The target is a MORN repeat variant from Streptomonospora.

Target sequence: MGMRVTDADVEQDDDGTVLYRGAPYTGEVVEVAPGGTVVALVTYHRGREHGPWCEWYPDGTPRVEGRVEFGRGAVGTWRTWHANGRLAEEHEFDDLGRRRAERRWDSEGTPTAERVYPDPA

Starting nanobody, numbered sequentially along its chain: QVQLQESGGGLVQPGGSLRLSCAASGFKLKLKWLSWVRQAPGEGREWVSTILHRRKTTYYADSVKGRFTIARDNVKNTLYLLMDSLKSDDTAVYYCARQLPGTDFVLYWGQGTQVTVSS

The predicted pose of the binder on its target:
């Protein structure tokens, strides 16, 4: 927990496991745009995506926010934003990674889509 | 500023070939799950192919297996779809997509490029 490296410091093996200095990586991997802005932060546990997932436009405006749990995919609330800072998409997943709801808005803030999934049991 | 931009579509005869390109800007393709998805007129979107790793962890829909090849070039930051033996059923808008690992959740869609297979 707490270690942070850049995408240049890691590699993937043939199974897609992210390695740092030859070992499965636990920690954060960031991607830095030209000009020094962090545009992505993805959290890994033992070389697999697990934990917070954050992305930004190059100007630092939030772009994506969510959480992954290994073996389940997306969990909880995922949000994306238009470049103007308005909410673009909202996706709800339960703790098993099953879709629960999704909503979409255009760049003016007008709702354009909504779907709610029934409880799985 | 953050974009996936497809090119290389067009009109081609049955049996022909095309190479689609998808240039990414505002993020690097390295470490990302990348897909091609297509949509024929009046239909829902159909998954075509996914690439996990530049060294060949690739998956294909049964309808394109053996005819299409997905590839990526992390230096050029570009995803490709090489399409051979095209059929009329392949007519669609083709989108590249950046996908959340292990799910059908797409984080970014491209704008699409039209492929038309017609005699």
């Amino acid at each position: 927990m707490g270690m942070r490296v850049t995408d240049a410091d890691v590699e993937q093996d043939d199974d897609g496991t992210v390695l740092y200095r030859g070992a499965p990586y636990t920690g954060e991997v960031v991607e830095v745009a030209p000009g020094g802005t962090v545009v992505a932060l993805v959290t890994y546990h033992r070389g697999r995506e697990h934990g917070p997932w954050c992305e930004w436009y190059p100007d630092g405006t939030p772009r994506v926010e969510g959480r992954v749990e290994f073996g389940r995919g997306a969990v909880g609330t995922w949000r994306t934003w238009h470049a103007n800072g308005r909410l673009a998409e909202e996706h709800e997943f339960d703790d098993l990674g099953r879709r629960r709801a999704e909503r979409r808005w255009d760049s003016e803030g007008t709702p354009t889509a909504e779907r709610v999934y029934p409880d799985p049991a | 500023q953050v974009q996936l931009q497809e090119s290389g579509g067009g009109l081609v005869q049955p049996g022909g070939s095309l190479r689609l390109s998808c240039a990414a800007s505002g993020f690097k393709l390295k470490l990302k799950w990348l897909s091609w998805v297509r949509q024929a007129p009046g239909e829902g979107r159909e998954w075509v192919s996914t690439i996990l790793h530049r060294r060949k962890t690739t998956y294909y829909a049964d309808s394109v297996k053996g005819r299409f090849t997905i590839a990526r070039d992390n230096v050029k930051n570009t995803l490709y779809l090489l399409m051979d033996s095209l059929k009329s059923d392949d007519t669609a808008v083709y989108y590249c997509a950046r996908q959340l690992p292990g799910t059908d959740f797409v984080l970014y869609w491209g704008q699409g490029t039209q492929v038309t297979v017609s005699s």

All structures and binding effects here are model predictions, and experiments might show something different.

Q: What do G26P, L31I and Y108W do to the starting nanobody?

A: The mutant ranks worse. Binder Y108 hydrogen-bonds to target E55 and R63, whereas tryptophan only rests against R63, so losing the hydroxyl may be costly. I31 keeps leucine's contact with target Q12, and P26 meets target P58. Binder K28 also loses its salt bridge to target D7. The starting sequence remains the working design.

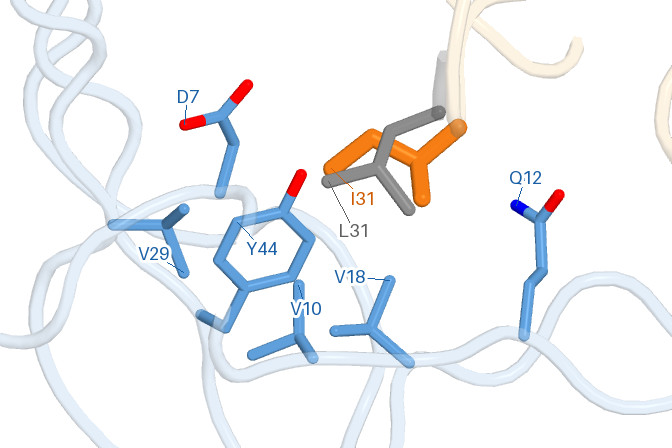
L31I near target D7, V10 and Q12, with the old side chain gray, the new one orange and target residues blue. Throughout, dashed lines are the polar contacts of just the one model drawn; the text follows the consensus of the predictions, so the two can differ.

Q: How does the binder fare with F27N and L52N?

A: The pair is disfavored by the calculation. Both original side chains only graze the target. N27 gains a hydrogen bond to target E31, while N52 has no lasting partner. The nanobody shifts, its V2 leaving target Y57 and R63 and its K28 losing the salt bridge to target D7, which may outweigh the new contacts.

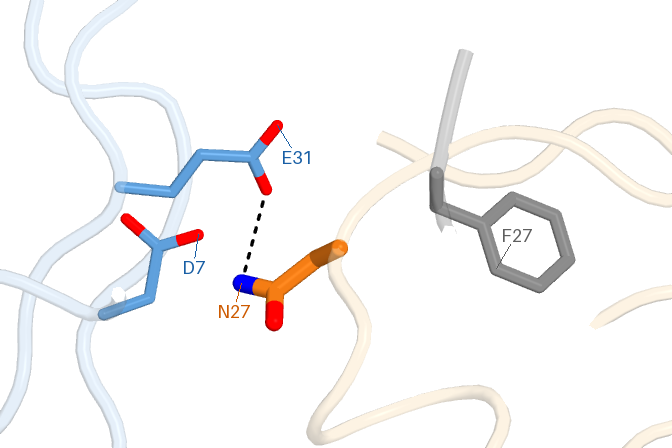
F27N beside target D7 and E31, with the old binder laid onto the new pose.

Q: What about G26A, R98Y and L107E together?

A: Predicted affinity is far lower. The mutant cannot be placed reliably, so only the old contacts offer clues. Binder R98 forms a salt bridge with target E55, and binder L107 lies against target W53 and W78. Removing that positive charge while bringing a carboxylate to an aromatic surface is plausibly harmful, though no mutation is isolated.

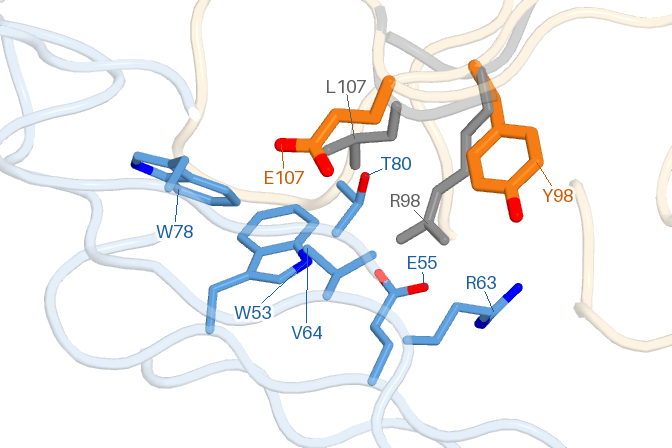
L107E and R98Y near target W53, E55 and W78, with the mutant laid onto the earlier design's pose.

Q: What is the effect of L31D, K32R and P101F?

A: This mutant ranks far worse. R32 preserves the salt bridge to target E31, and F101 touches target E49 and W53 as proline does. D31, however, gives up leucine's contact with target Q12, and binder K28 loses its backbone hydrogen bond to target E31. An added negative charge may be unwelcome on this acidic stretch of the target.

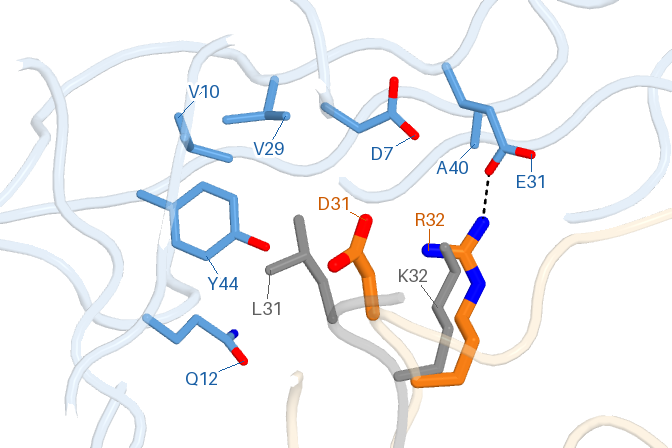
L31D and K32R with target D7, Q12 and E31.

Q: How do F27L and L107Y compare with the working design?

A: They are predicted to impair binding. L27 reaches target V39. Y107 hydrogen-bonds to target W53 and E55 and touches V64, but lacks leucine's contact with target W78. The added polar bonds may not repay the lost hydrophobic packing, although F27L could also contribute.

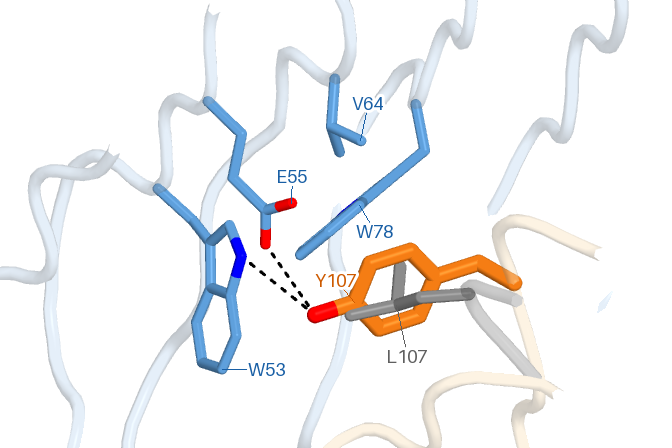
L107Y among target W53, E55, V64 and W78.

Q: What happens with K28T, H53P and F105L?

A: The combination is strongly disfavored by the calculation. T28 trades the salt bridge to target D7 for a hydrogen bond, and P53 cannot make histidine's hydrogen bonds to the backbone of target Q12 and D13. L105 keeps phenylalanine's neighbors with a smaller side chain. Binder Y108 also loses its bond to target E55, so several losses may add up.

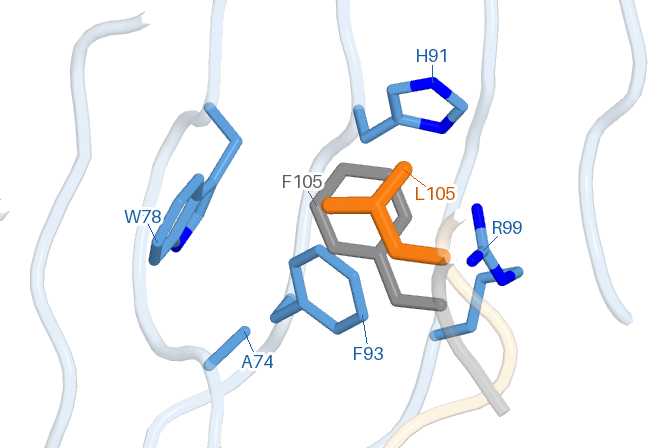
F105L facing target W78, H91 and F93.

Q: And F105L by itself?

A: It is inferior by the score. Either side chain contacts target W78, H91 and F93, but a broad, flat ring probably fits this aromatic cluster more closely than leucine does. The drop is smaller than in the preceding mutant, suggesting that K28T, H53P or both add to the cost there.

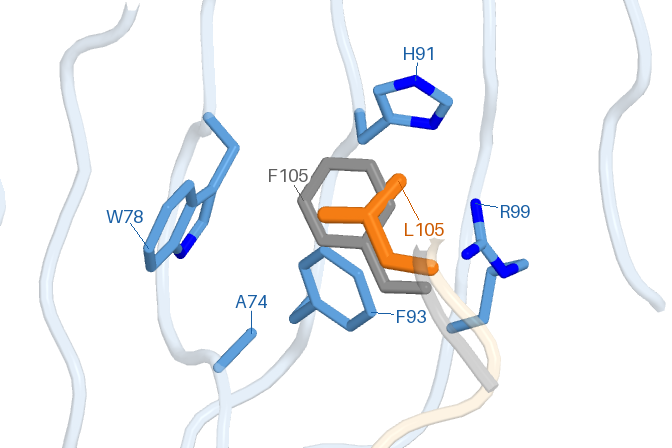
F105L with target A74, W78, H91, F93 and R99.

Q: What does T57S do?

A: The ranking is essentially unchanged, and the mutation is not kept. Serine, like threonine, hydrogen-bonds to the backbone of target D14, so threonine's extra methyl group appears to matter little.

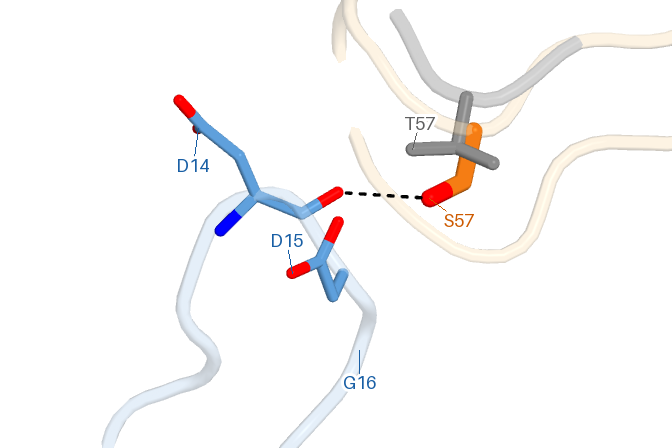
T57S next to target D14, D15 and G16.

Q: How does K30R fare?

A: Predicted affinity is about the same. Arginine retains lysine's hydrogen bonds to the backbone of target D7 and V10 and adds a salt bridge to target E11. Meanwhile, binder H53 loses its bonds to the backbone of target Q12 and D13, perhaps cancelling the gain. The working design is still the starting sequence.

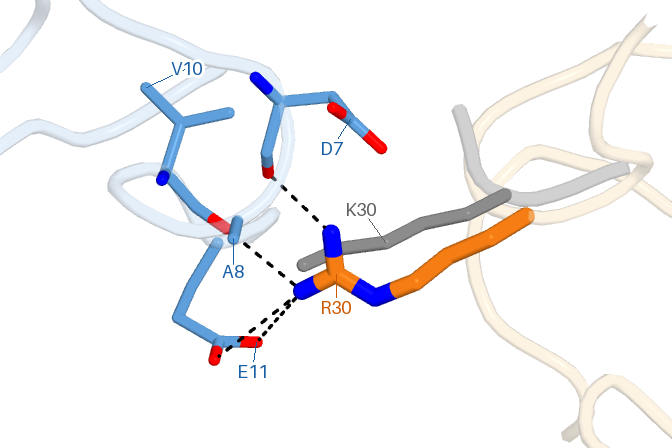
K30R alongside target D7, V10 and E11.

Q: What comes of pairing R54A with L100V?

A: The mutant ranks better and becomes the working design. Binder R54 has no stable partner, whereas alanine settles against target D14. Binder L100 touches target W53, V68, A74 and W78, of which the shorter valine keeps only W78. Nearby, binder H53 rearranges its hydrogen bonds and reaches the backbone of target G16. A closer fit of CDR2 could be responsible, but the two mutations are not tested separately.

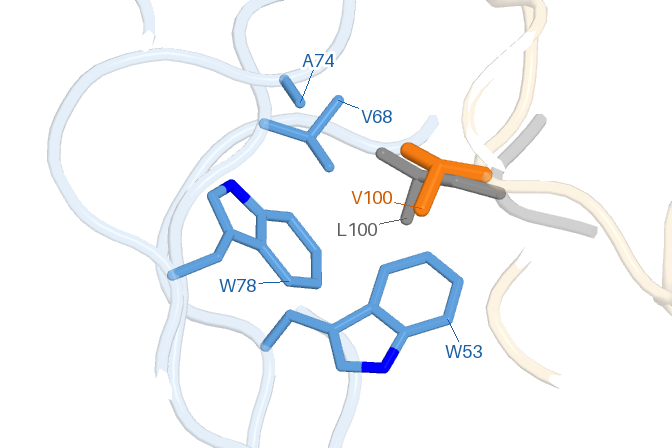
L100V with target W53, V68, A74 and W78.

Q: On this background, what do H53P and T103S do?

A: The pair ranks about level with the working design and is not adopted. P53 stays against target Q12 but gives up histidine's hydrogen bonds to target Q12, G16 and E49. Binder T103 rests on target G73, which serine only brushes. The contacts do not show why these losses cost so little.

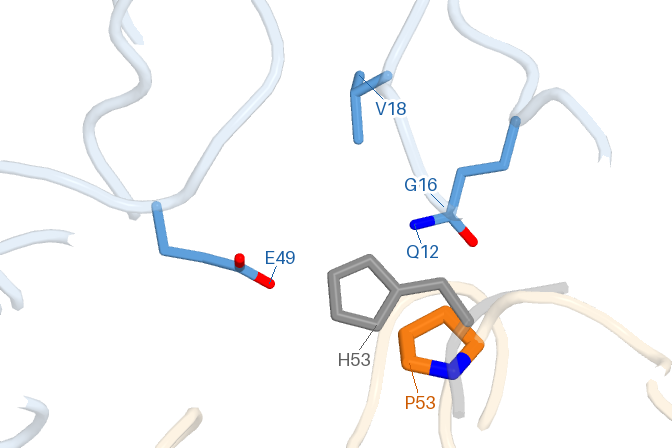
H53P near target Q12, G16 and E49.

Q: What does T103S do alone?

A: It is predicted to improve binding and joins the working design. Serine again loosens the contact with target G73, while binder V100 gains one with target A74. Removing a methyl group may let CDR3 settle more comfortably. By comparison, H53P seems to offset this benefit in the previous mutant.

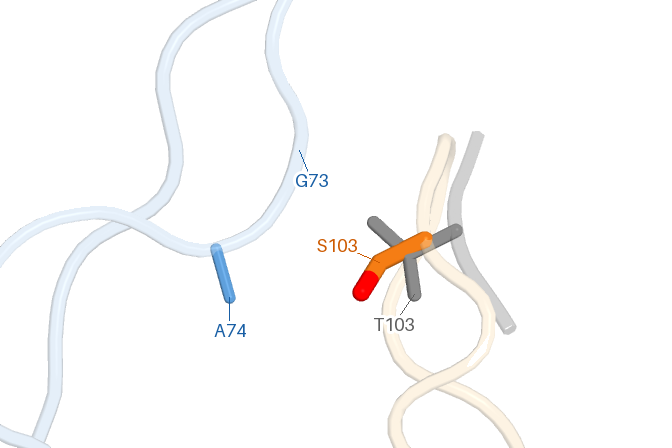
T103S beside target G73 and A74.

Q: How does the design respond to L31T and Y108W?

A: Predicted affinity is lower. Binder L31 now lies against target V10 and Q12, and the smaller, more polar threonine exchanges V10 for target V18. W108 again touches target R63 without tyrosine's hydrogen bonds to it and to E55. Both mutants carrying Y108W fall behind, which points to the hydroxyl, although both also alter binder position 31.

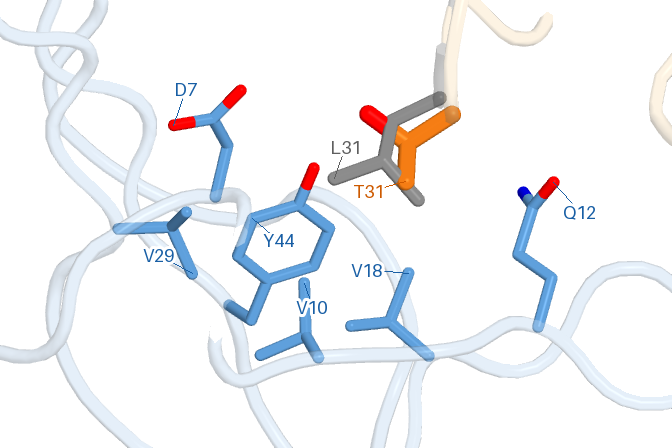
L31T among target V10, Q12 and V18.

Q: What about L31Y, F105Y and L107F?

A: This set is inferior by the score. Y31 adds a hydrogen bond to the backbone of target V10, Y105 keeps the same aromatic neighbors, and F107 swaps target W78 for V64. Elsewhere, binder K30 loses its bonds to the target backbone and binder Y108 its bond to target E55. The bulkier side chains may be displacing useful neighbors.

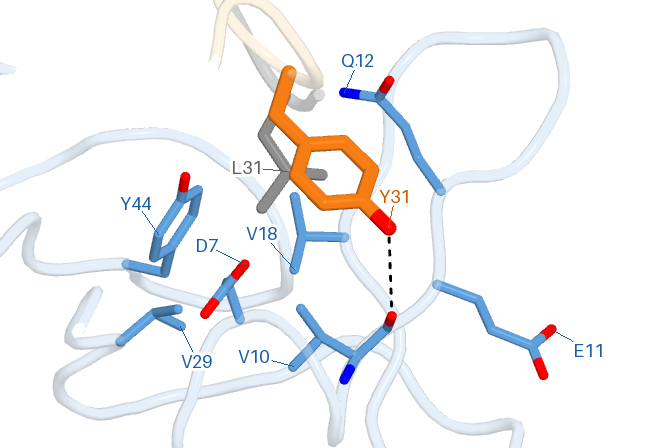
L31Y with target D7, V10 and Q12.

Q: What follows from K30R, K32Y and H53P?

A: The mutant is favored by the calculation, and all three mutations enter the working design. R30 keeps the hydrogen bonds to the backbone of target D7 and V10. Y32 replaces the salt bridge to target E31 with a hydrogen bond and lays its ring against target E31 and W53. P53 lets go of target G16 and only skims Q12. Since K30R is neutral alone and H53P shows no benefit earlier, Y32 is a plausible source of the gain, but no mutant isolates it.

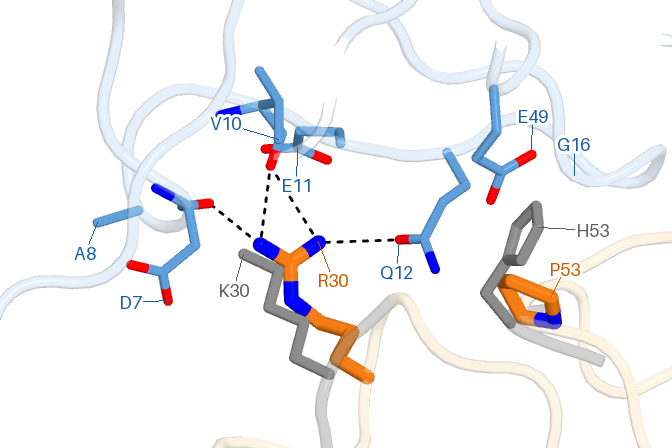
K30R and H53P near target D7, V10, Q12 and G16.

Q: What is the result of F105S?

A: It ranks far worse and is not kept. Serine finds a hydrogen bond to target E89 but abandons phenylalanine's packing against target W78, H91 and F93. Binder L107 also loses contact with target W53. Together with the milder cost of leucine, this suggests that the site rewards a large hydrophobic ring.

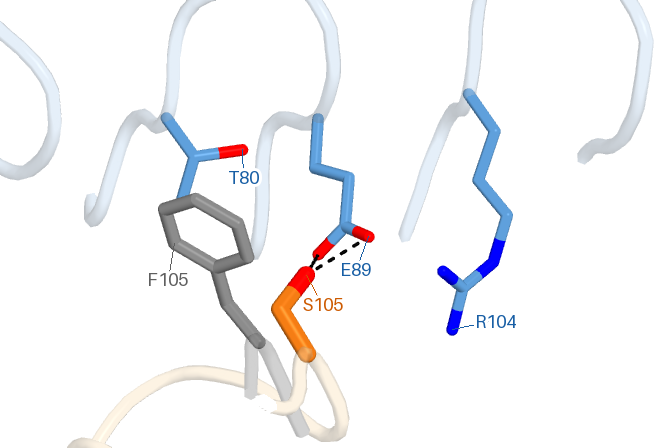
F105S with target T80, E89 and R104, the old binder laid onto the new pose.

Q: Which design ranks best overall?

A: The nanobody carrying K30R, K32Y, H53P, R54A, L100V and T103S. It ranks far better than the start, and its interface is predicted with confidence.

Final sequence: QVQLQESGGGLVQPGGSLRLSCAASGFKLRLYWLSWVRQAPGEGREWVSTILPARKTTYYADSVKGRFTIARDNVKNTLYLLMDSLKSDDTAVYYCARQVPGSDFVLYWGQGTQVTVSS

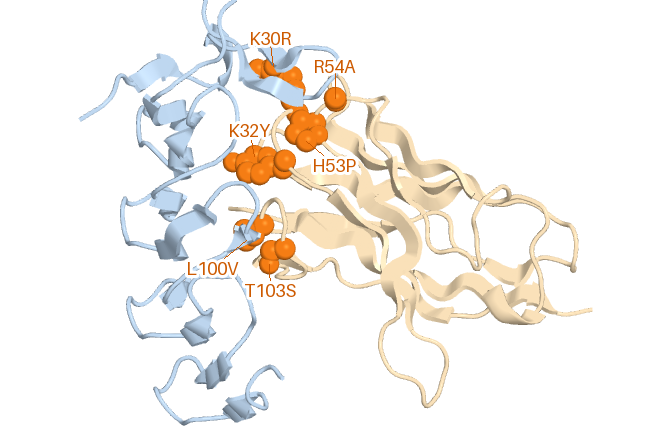
The whole final complex, with the target pale blue, the binder pale orange and side chains that differ from the start as orange spheres.

Q: What does this target want from a binder?

A: The predictions favor a CDR3 that covers the target's aromatic surface with well-sized hydrophobic side chains. Binder F105 sits on target W78, H91 and F93, binder L107 spans target W53, V64 and W78, and the compact binder residues V100 and P101 meet target W78 and W53, respectively. Serine is preferred to threonine at binder position 103.

Polar contacts surround this patch. Binder R98 and D104 form salt bridges with target E55 and R99, respectively, and binder Y108 hydrogen-bonds to target E55 and R63. In CDR1, the favored design offers positive K28 and R30 to the region around target D7, leucine at 31 to target Q12, and tyrosine at 32 to target E31 and W53.

The clearest thing to avoid is shrinking binder F105. Mutants that replace L31, put a charge or a ring at 107, or carry tryptophan at 108 are also disfavored, though always alongside other mutations. An extra hydrogen bond or salt bridge does not reliably raise predicted affinity when existing contacts are lost along the way.